# A minibinder interface with the toxin RelE

The target is the bacterial addiction module toxin RelE.

Target sequence: MSYKVITLSYFDKQAKRLVKKYPSLKQELISLIESLQNNPTQGVGIGNNCFKIRIAIASKGKGKRGGARIISHVHIDKEKVYLLSMYDKAEQENISDLQIKALLNLIH

Starting minibinder: QINYSRDTIEFVVRVLPGIFIDILERAIRRGEGKAREQLKRFIRLGKKYKKDPDNEELIEELKELIYDILKNQ

Predicted starting complex, target first:
Amino acid sequence: MSYKVITLSYFDKQAKRLVKKYPSLKQELISLIESLQNNPTQGVGIGNNCFKIRIAIASKGKGKRGGARIISHVHIDKEKVYLLSMYDKAEQENISDLQIKALLNLIH
Amino acid sequence: QINYSRDTIEFVVRVLPGIFIDILERAIRRGEGKAREQLKRFIRLGKKYKKDPDNEELIEELKELIYDILKNQ
Repeated sequence: MSYKVITLSYFDKQAKRLVKKYPSLKQELISLIESLQNNPTQGVGIGNNCFKIRIAIASKGKGKRGGARIISHVHIDKEKVYLLSMYDKAEQENISDLQIKALLNLIH
Repeated sequence: QINYSRDTIEFVVRVLPGIFIDILERAIRRGEGKAREQLKRFIRLGKKYKKDPDNEELIEELKELIYDILKNQ
């Protein structure tokens, strides 16, 4: 029993940029994709079956608190996890409910 | 054990192929003996994957190759 991990184009653009800037994130992303398949509700719940997942950026030395954030959406009935957004906390403090709802509309 | 999922392979090939190409080009400059062959194989398999993404043998080849590339990082 495993969830399919799906990434939105908005997430992909952000991930590509951040991995180019911080190469250690490639390993973190691959590990996360693997683990989400069997543990889909990682991170802190933020409503709408969305979660905020903290990832360290090794070169910054701040651990997960000062690293990147990934926003996920879990569809339990379909056994799918969507990766909606990825951002560097130093560049963006948070993601708005409006932005989350806009991203969720792209799934349906 | 080379157990990356299809979802990881799809993500690497679709979103991060430039990152893996860069890894291999750096390895070639360092004189790593298998890196040139790995680069040719990665480009070839990536192109084939885009044409036939449900090909199980191709997916298994990509899993093996991506694991081999990453284990030296």

All structures and effects on binding described here come from predicted complexes and their computed evaluation, not from measurement.

## The binder's first helix and the loop before it

The first variant combines F11Q and F20P and ranks far worse than the starting design, its parent sequence. Binder F11, in the first helix, originally rests against target T7, F11, L29 and I33, while binder F20 only grazes target I30. The variant has no reliably predicted binding mode. Glutamine brings a polar group to a largely hydrophobic patch and proline can disrupt the helix, so either could be responsible.

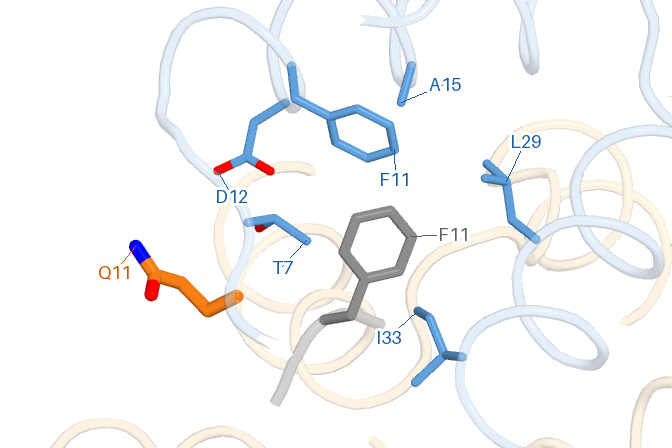
F11Q laid onto the parent's pose near target T7, F11, L29 and I33, with the old side chain in gray, the new one in orange and target residues in blue. Dashes in these pictures mark polar contacts in a single prediction; a bond that most other predictions lack is treated as absent in the text.

F11P with R14H gives a far poorer predicted binder. In the parent sequence, binder R14 hydrogen-bonds to target T7 and forms a salt bridge with target D12. Histidine is shorter and mostly uncharged, and proline removes both the aromatic ring and a backbone hydrogen-bond donor. The complex becomes uncertain, and the two effects cannot be separated.

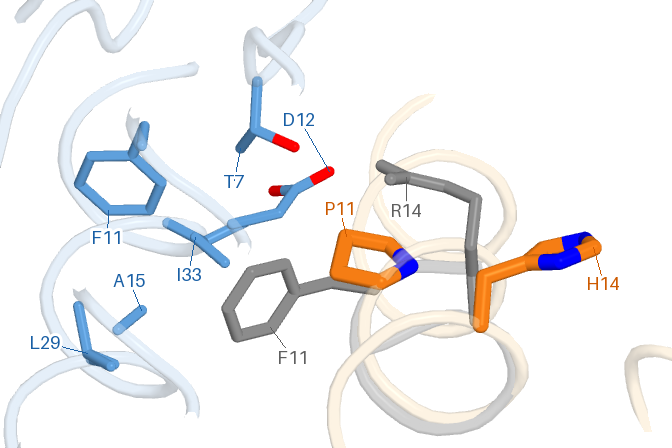
F11P and R14H laid onto the parent's pose, with target T7, F11, D12, L29 and I33.

The pair T8E and V15R comes out far behind in the prediction. Binder T8 touches target I30 and hydrogen-bonds to target E34, and binder V15 lies against target D12. The variant finds no dependable placement. Glutamate may be repelled by E34, and arginine, although opposite in charge to D12, may be too large for the valine's place.

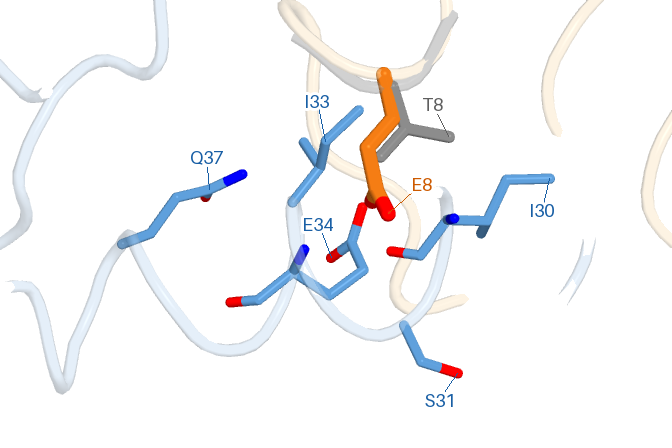
T8E laid onto the parent's pose, with target I30, I33, E34 and Q37.

F11M alone ranks far worse. Methionine keeps the position hydrophobic, yet the model no longer places the binder with confidence. Together with the glutamine and proline variants, this suggests that the patch formed by target T7, F11, L29 and I33 favors the broad, rigid ring of phenylalanine.

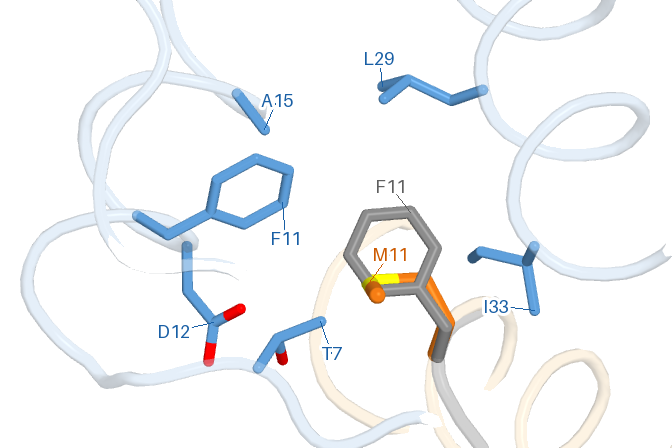
F11M laid onto the parent's pose, with target T7, F11, L29 and I33.

With S5V, the design is a much poorer predicted binder. Binder S5, in the loop before the first helix, hydrogen-bonds to target E34 and Q37, and its backbone also bonds to E34. Valine has no hydroxyl and adds branching beside these polar groups, which may explain why no clear binding mode remains.

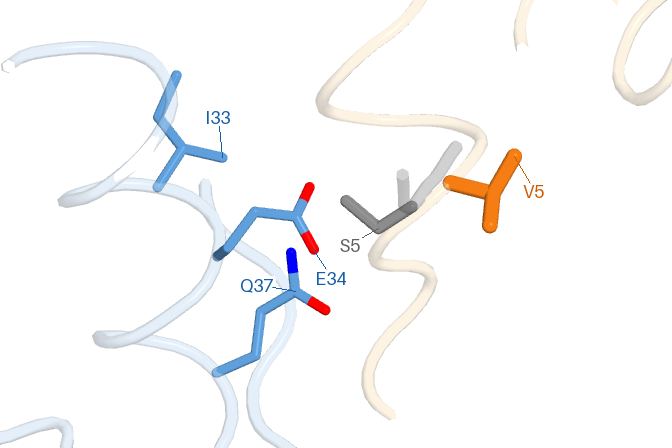
S5V laid onto the parent's pose, with target I33, E34 and Q37.

## Contacts near the ends of the binder

L70E ranks far worse. Binder L70, in the third helix, lies against target K26. Glutamate could in principle pair with that lysine, but the predicted arrangement becomes unreliable. The position probably needs a nonpolar side chain, either to meet the lysine's hydrocarbon stem or to support the binder's own fold.

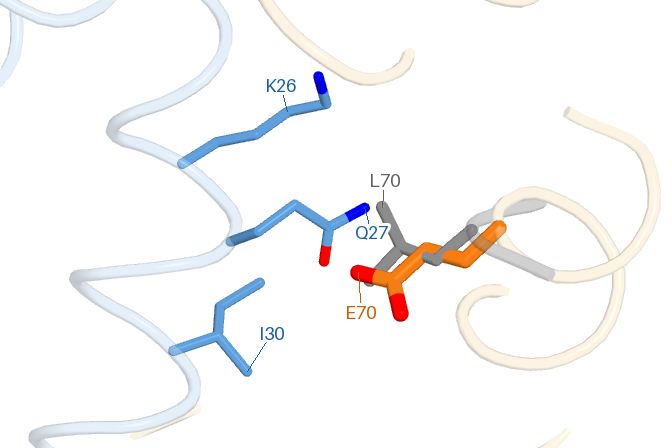
L70E laid onto the parent's pose, with target K26, Q27 and I30.

Combining S5G and D7M puts the variant far behind in the prediction. Binder D7, early in the first helix, forms a salt bridge with target K4 and a hydrogen bond to the backbone of target V5, both on a strand. Methionine cannot reproduce these bonds, and glycine, like valine, lacks the hydroxyl of binder S5. The complex is poorly defined, and neither substitution can be singled out.

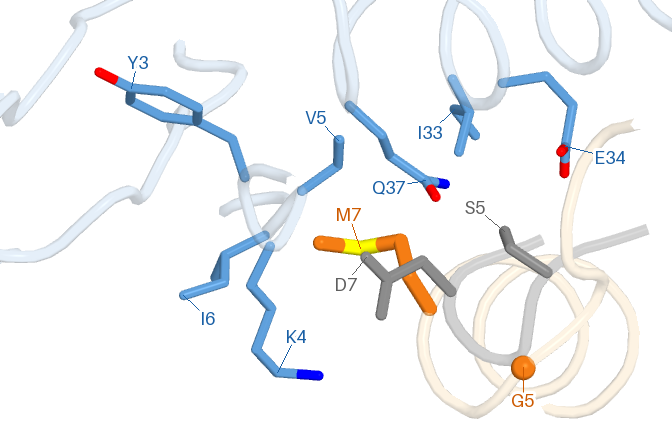
S5G and D7M laid onto the parent's pose, with target K4, V5, E34 and Q37.

Q73K yields a far poorer predicted binder. The binder's terminal Q73 makes only glancing contact with target K26 and Q27, yet the variant has no trustworthy placement. Repulsion between the new lysine and target K26 is a plausible cause. The starting design remains the parent sequence.

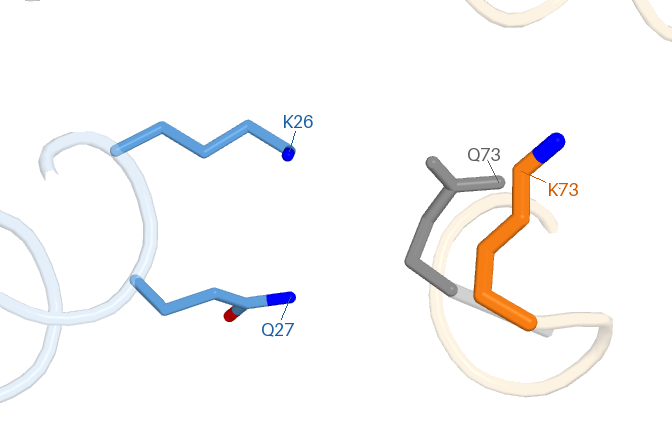
Q73K laid onto the parent's pose, with target K26 and Q27.

## An outlying loop and the binder's C-terminus

E32R ranks far better and becomes the parent sequence. Binder position 32 lies in a loop and has no consistent target contact as either glutamate or arginine. New contacts appear elsewhere: binder D7 hydrogen-bonds to target Q37, binder V15 reaches target K16, and binder Q73 hydrogen-bonds to target K26. The charge reversal may act through the binder's conformation, but the contacts do not show how.

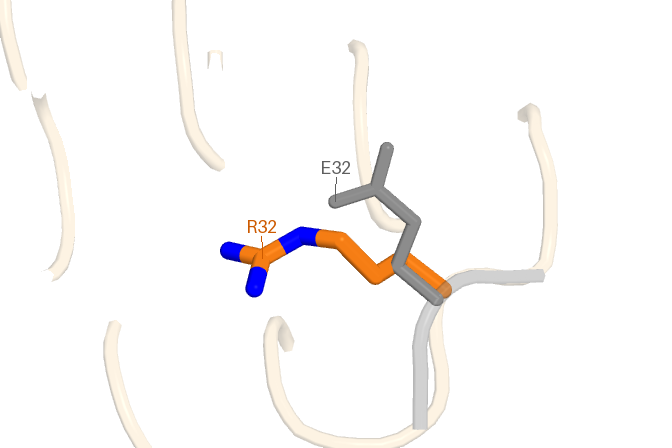
E32R, with no target residue close enough to be drawn.

Against this new parent sequence, Q73A ranks worse. Alanine gives up the hydrogen bond to target K26 and makes no lasting contact in its place, and binder V15 loses touch with target K16. Along with the lysine result, this suggests that the terminus benefits from a side chain able to accept a hydrogen bond from K26.

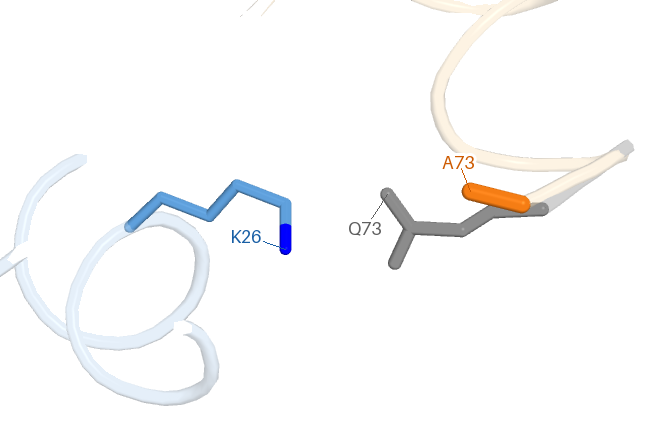
Q73A beside target K26.

## The edge of the target's strand

D7S ranks about level with the parent sequence and is not carried forward. Serine keeps the hydrogen bond to the backbone of target V5, but loses the aspartate's packing against V5, its salt bridge with target K4 and its bond to target Q37. Those additional contacts appear to be dispensable.

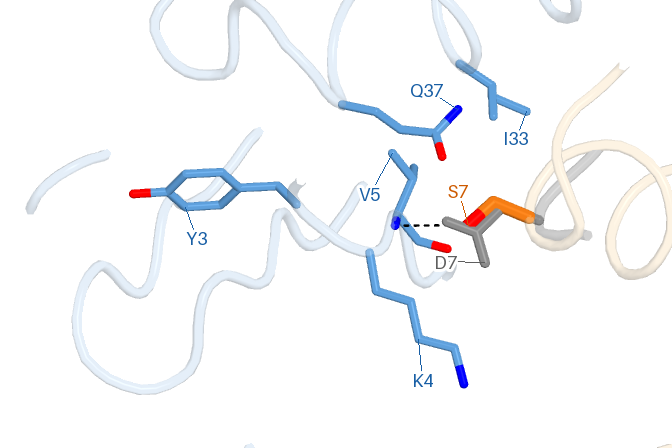
D7S with target K4, V5 and Q37.

D7P comes out behind in the prediction. Proline only brushes target V5, I33 and Q37, and binder V12 loses its contact with target I30. The comparison with serine points to the bond with the V5 backbone as the useful feature of this position, although proline may also distort the helix.

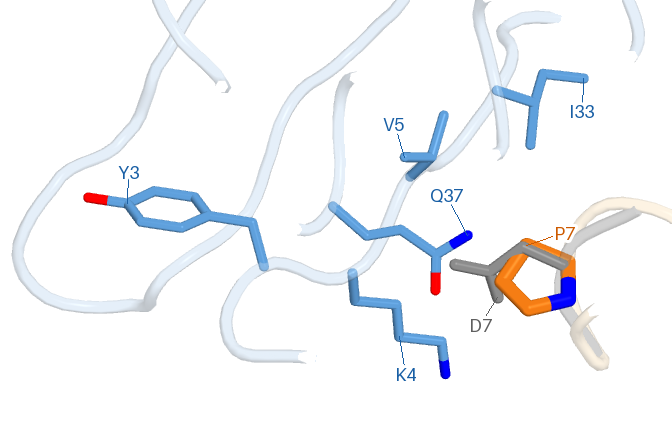
D7P with target K4, V5, I33 and Q37.

## The surface around target V19, K20 and K26

The variant carrying I19Y and L70Y ranks far worse. In the parent sequence, binder I19 in the first helix contacts target V19 and K20, and binder L70 contacts target K26. The variant binds in a different predicted pose: binder Y19 lies against target K101, A102 and N105, while binder Y70 hydrogen-bonds to target D97 and K101 and touches L98. One or both tyrosines may be too bulky for the original site.

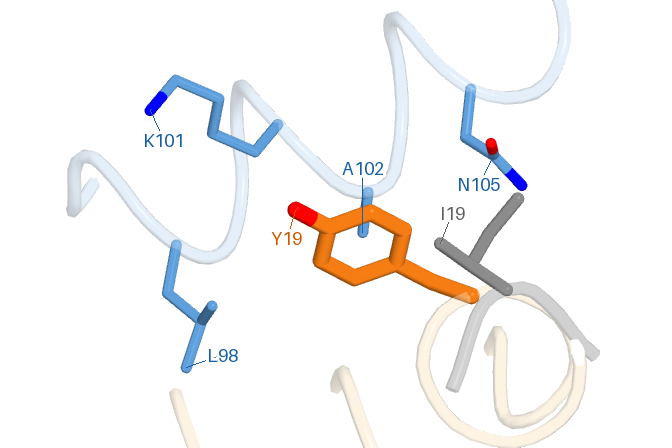
I19Y, with the old binder laid onto the new pose, near target L98, K101, A102 and N105.

I19L also makes a far poorer predicted binder. Leucine matches isoleucine in size but branches farther from the backbone, and the binder's placement becomes uncertain. The space beside target V19 and K20 may not accept that shape, though the contacts alone do not explain so large an effect.

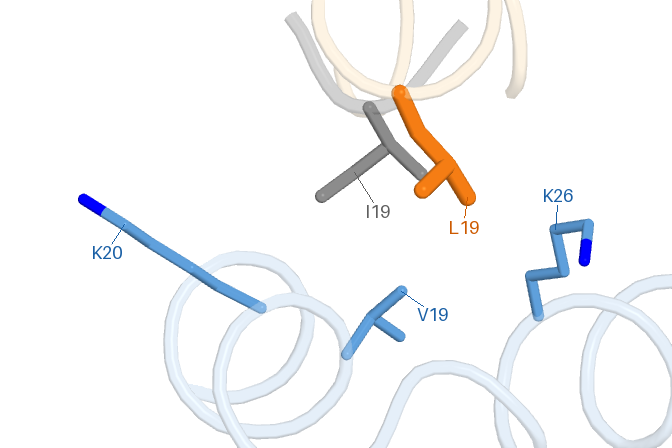
I19L with target V19, K20 and K26.

I19V leaves the ranking essentially unchanged, and the parent sequence is retained. Valine still meets target V19 but no longer reaches target K20, and binder V15 loses its contact with target K16. Position 19 thus appears to tolerate a smaller side chain.

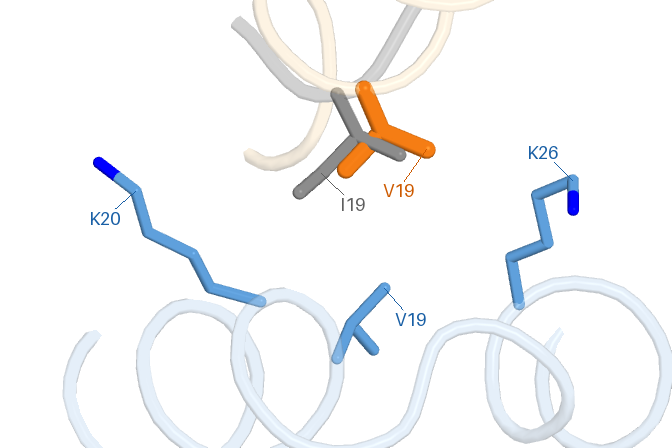
I19V with target V19, K20 and K26.

Together, V15A and L16S come out far behind in the prediction. In the parent's first helix, V15 covers target D12 and K16, and L16 sits against target V19. The variant has no well-defined binding mode, probably because it removes nonpolar surface at adjacent positions. The share of each substitution is unknown.

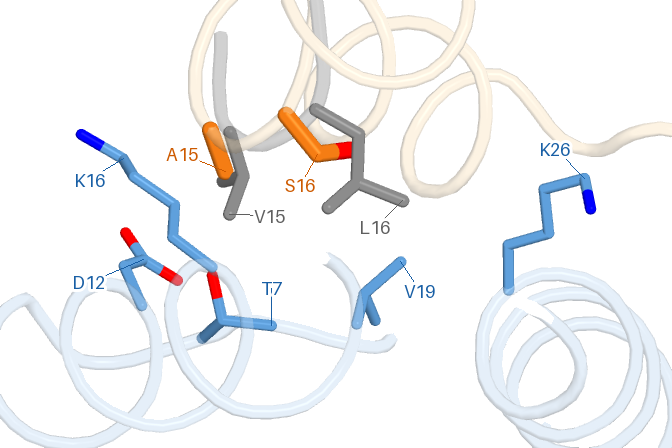
V15A and L16S laid onto the parent's pose, with target D12, K16, V19 and K26.

I19A with Q73E ranks better, and both substitutions enter the parent sequence. Binder A19 only skims target V19 and K26, giving up the isoleucine's closer contacts with V19 and K20. Binder E73 replaces the hydrogen bond to target K26 with a salt bridge, and binder L16 now also contacts K26. A favorable charge at position 73 fits the lysine and alanine results there, but the smaller residue at 19 may also contribute, and neither substitution is tested alone.

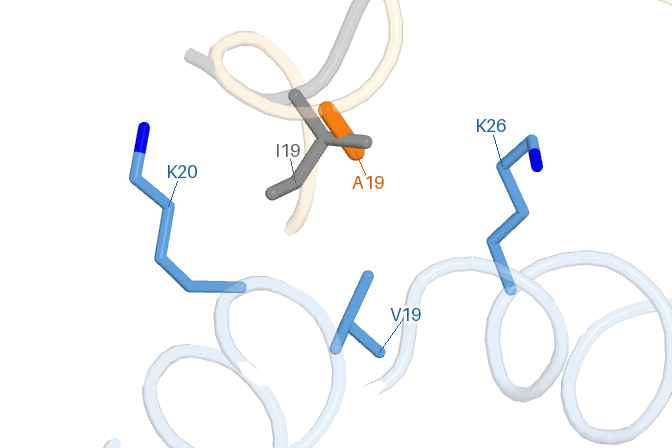
I19A with target V19, K20 and K26.

## Basic residues on the binder's helices

R14K ranks far worse than the updated parent sequence. Lysine keeps the positive charge but holds neither the hydrogen bond to target T7 nor the salt bridge with target D12. Binder V15 also loses target K16, and a salt bridge between binder D22 and target K20 disappears. Arginine's longer reach and broad guanidinium group are probably needed to engage T7 and D12 together.

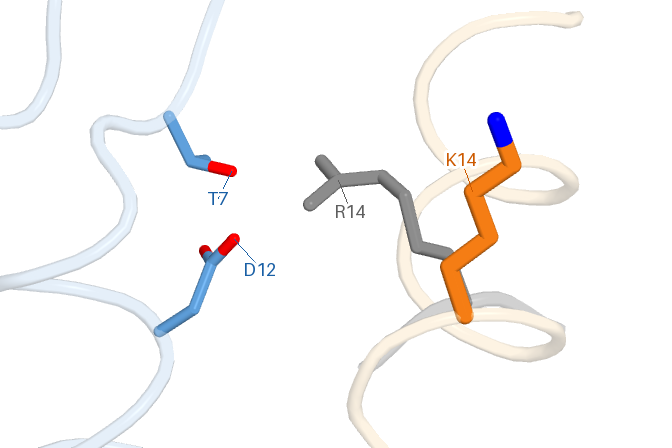
R14K with target T7 and D12.

K50R gives a far poorer predicted binder. Position 50, in the binder's second helix, has no persistent target contact before or after. Nevertheless, binder D7 loses its bond to target Q37, binder V15 its contact with target K16, and binder D22 its salt bridge with target K20. The effect seems indirect, and the contacts do not reveal its origin.

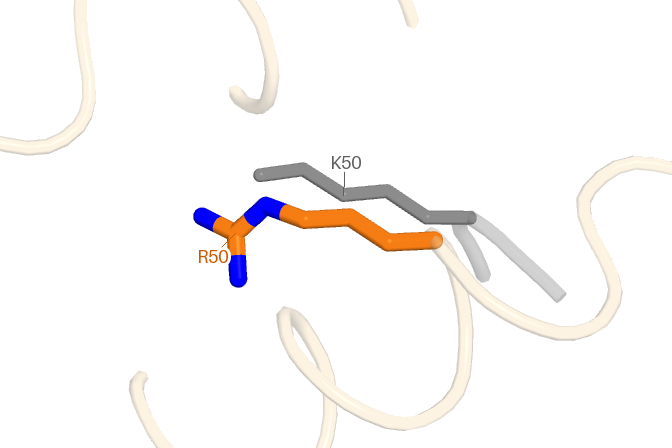
K50R, with no target residue close enough to be drawn.

## The interface as a whole

The best design carries I19A, E32R and Q73E. It ranks far better than the starting design, and its interface is predicted with confidence.

Final sequence: QINYSRDTIEFVVRVLPGAFIDILERAIRRGRGKAREQLKRFIRLGKKYKKDPDNEELIEELKELIYDILKNE

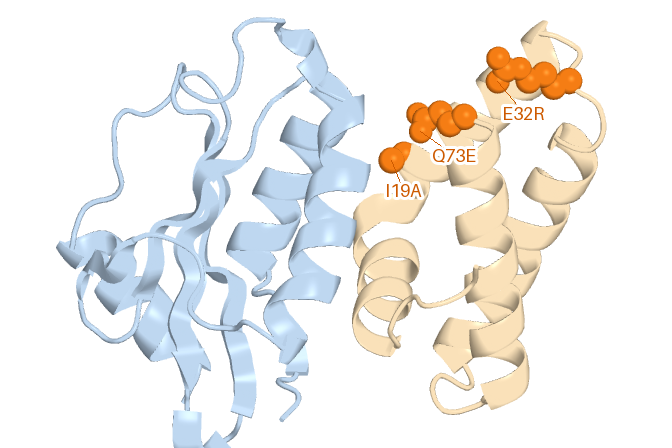
The final complex, with the target in pale blue, the binder in pale orange and the side chains that differ from the start as orange spheres.

The predictions favor a helix that places a phenylalanine, binder F11, against target T7, F11, L29 and I33, with an arginine at binder position 14 engaging target T7 and D12. Nonpolar contacts surround this center: binder V15 and L16 meet target D12, K16, V19 and K26, binder Y4, V12 and F20 meet target I30, and binder I23 and L70 meet target K26. Of these, only L70 is tested alone.

At the polar edges, the predictions favor a serine at binder position 5 for target E34 and Q37, supported by binder T8, and an aspartate or serine at position 7 for the backbone of target V5. The target's lysines are met by acidic partners, binder D22 for K20 and binder E73 for K26, and position 19 can be small. Away from the interface, arginine is favored at binder position 32 and lysine at 50, for reasons the contacts leave open.

The predictions disfavor proline in the contact helix, a positive charge at binder position 73 and an acid at position 70. They also disfavor some apparently conservative substitutions, namely F11M, R14K and I19L, which suggests that this surface of RelE selects for side-chain shape as well as charge and hydrophobicity.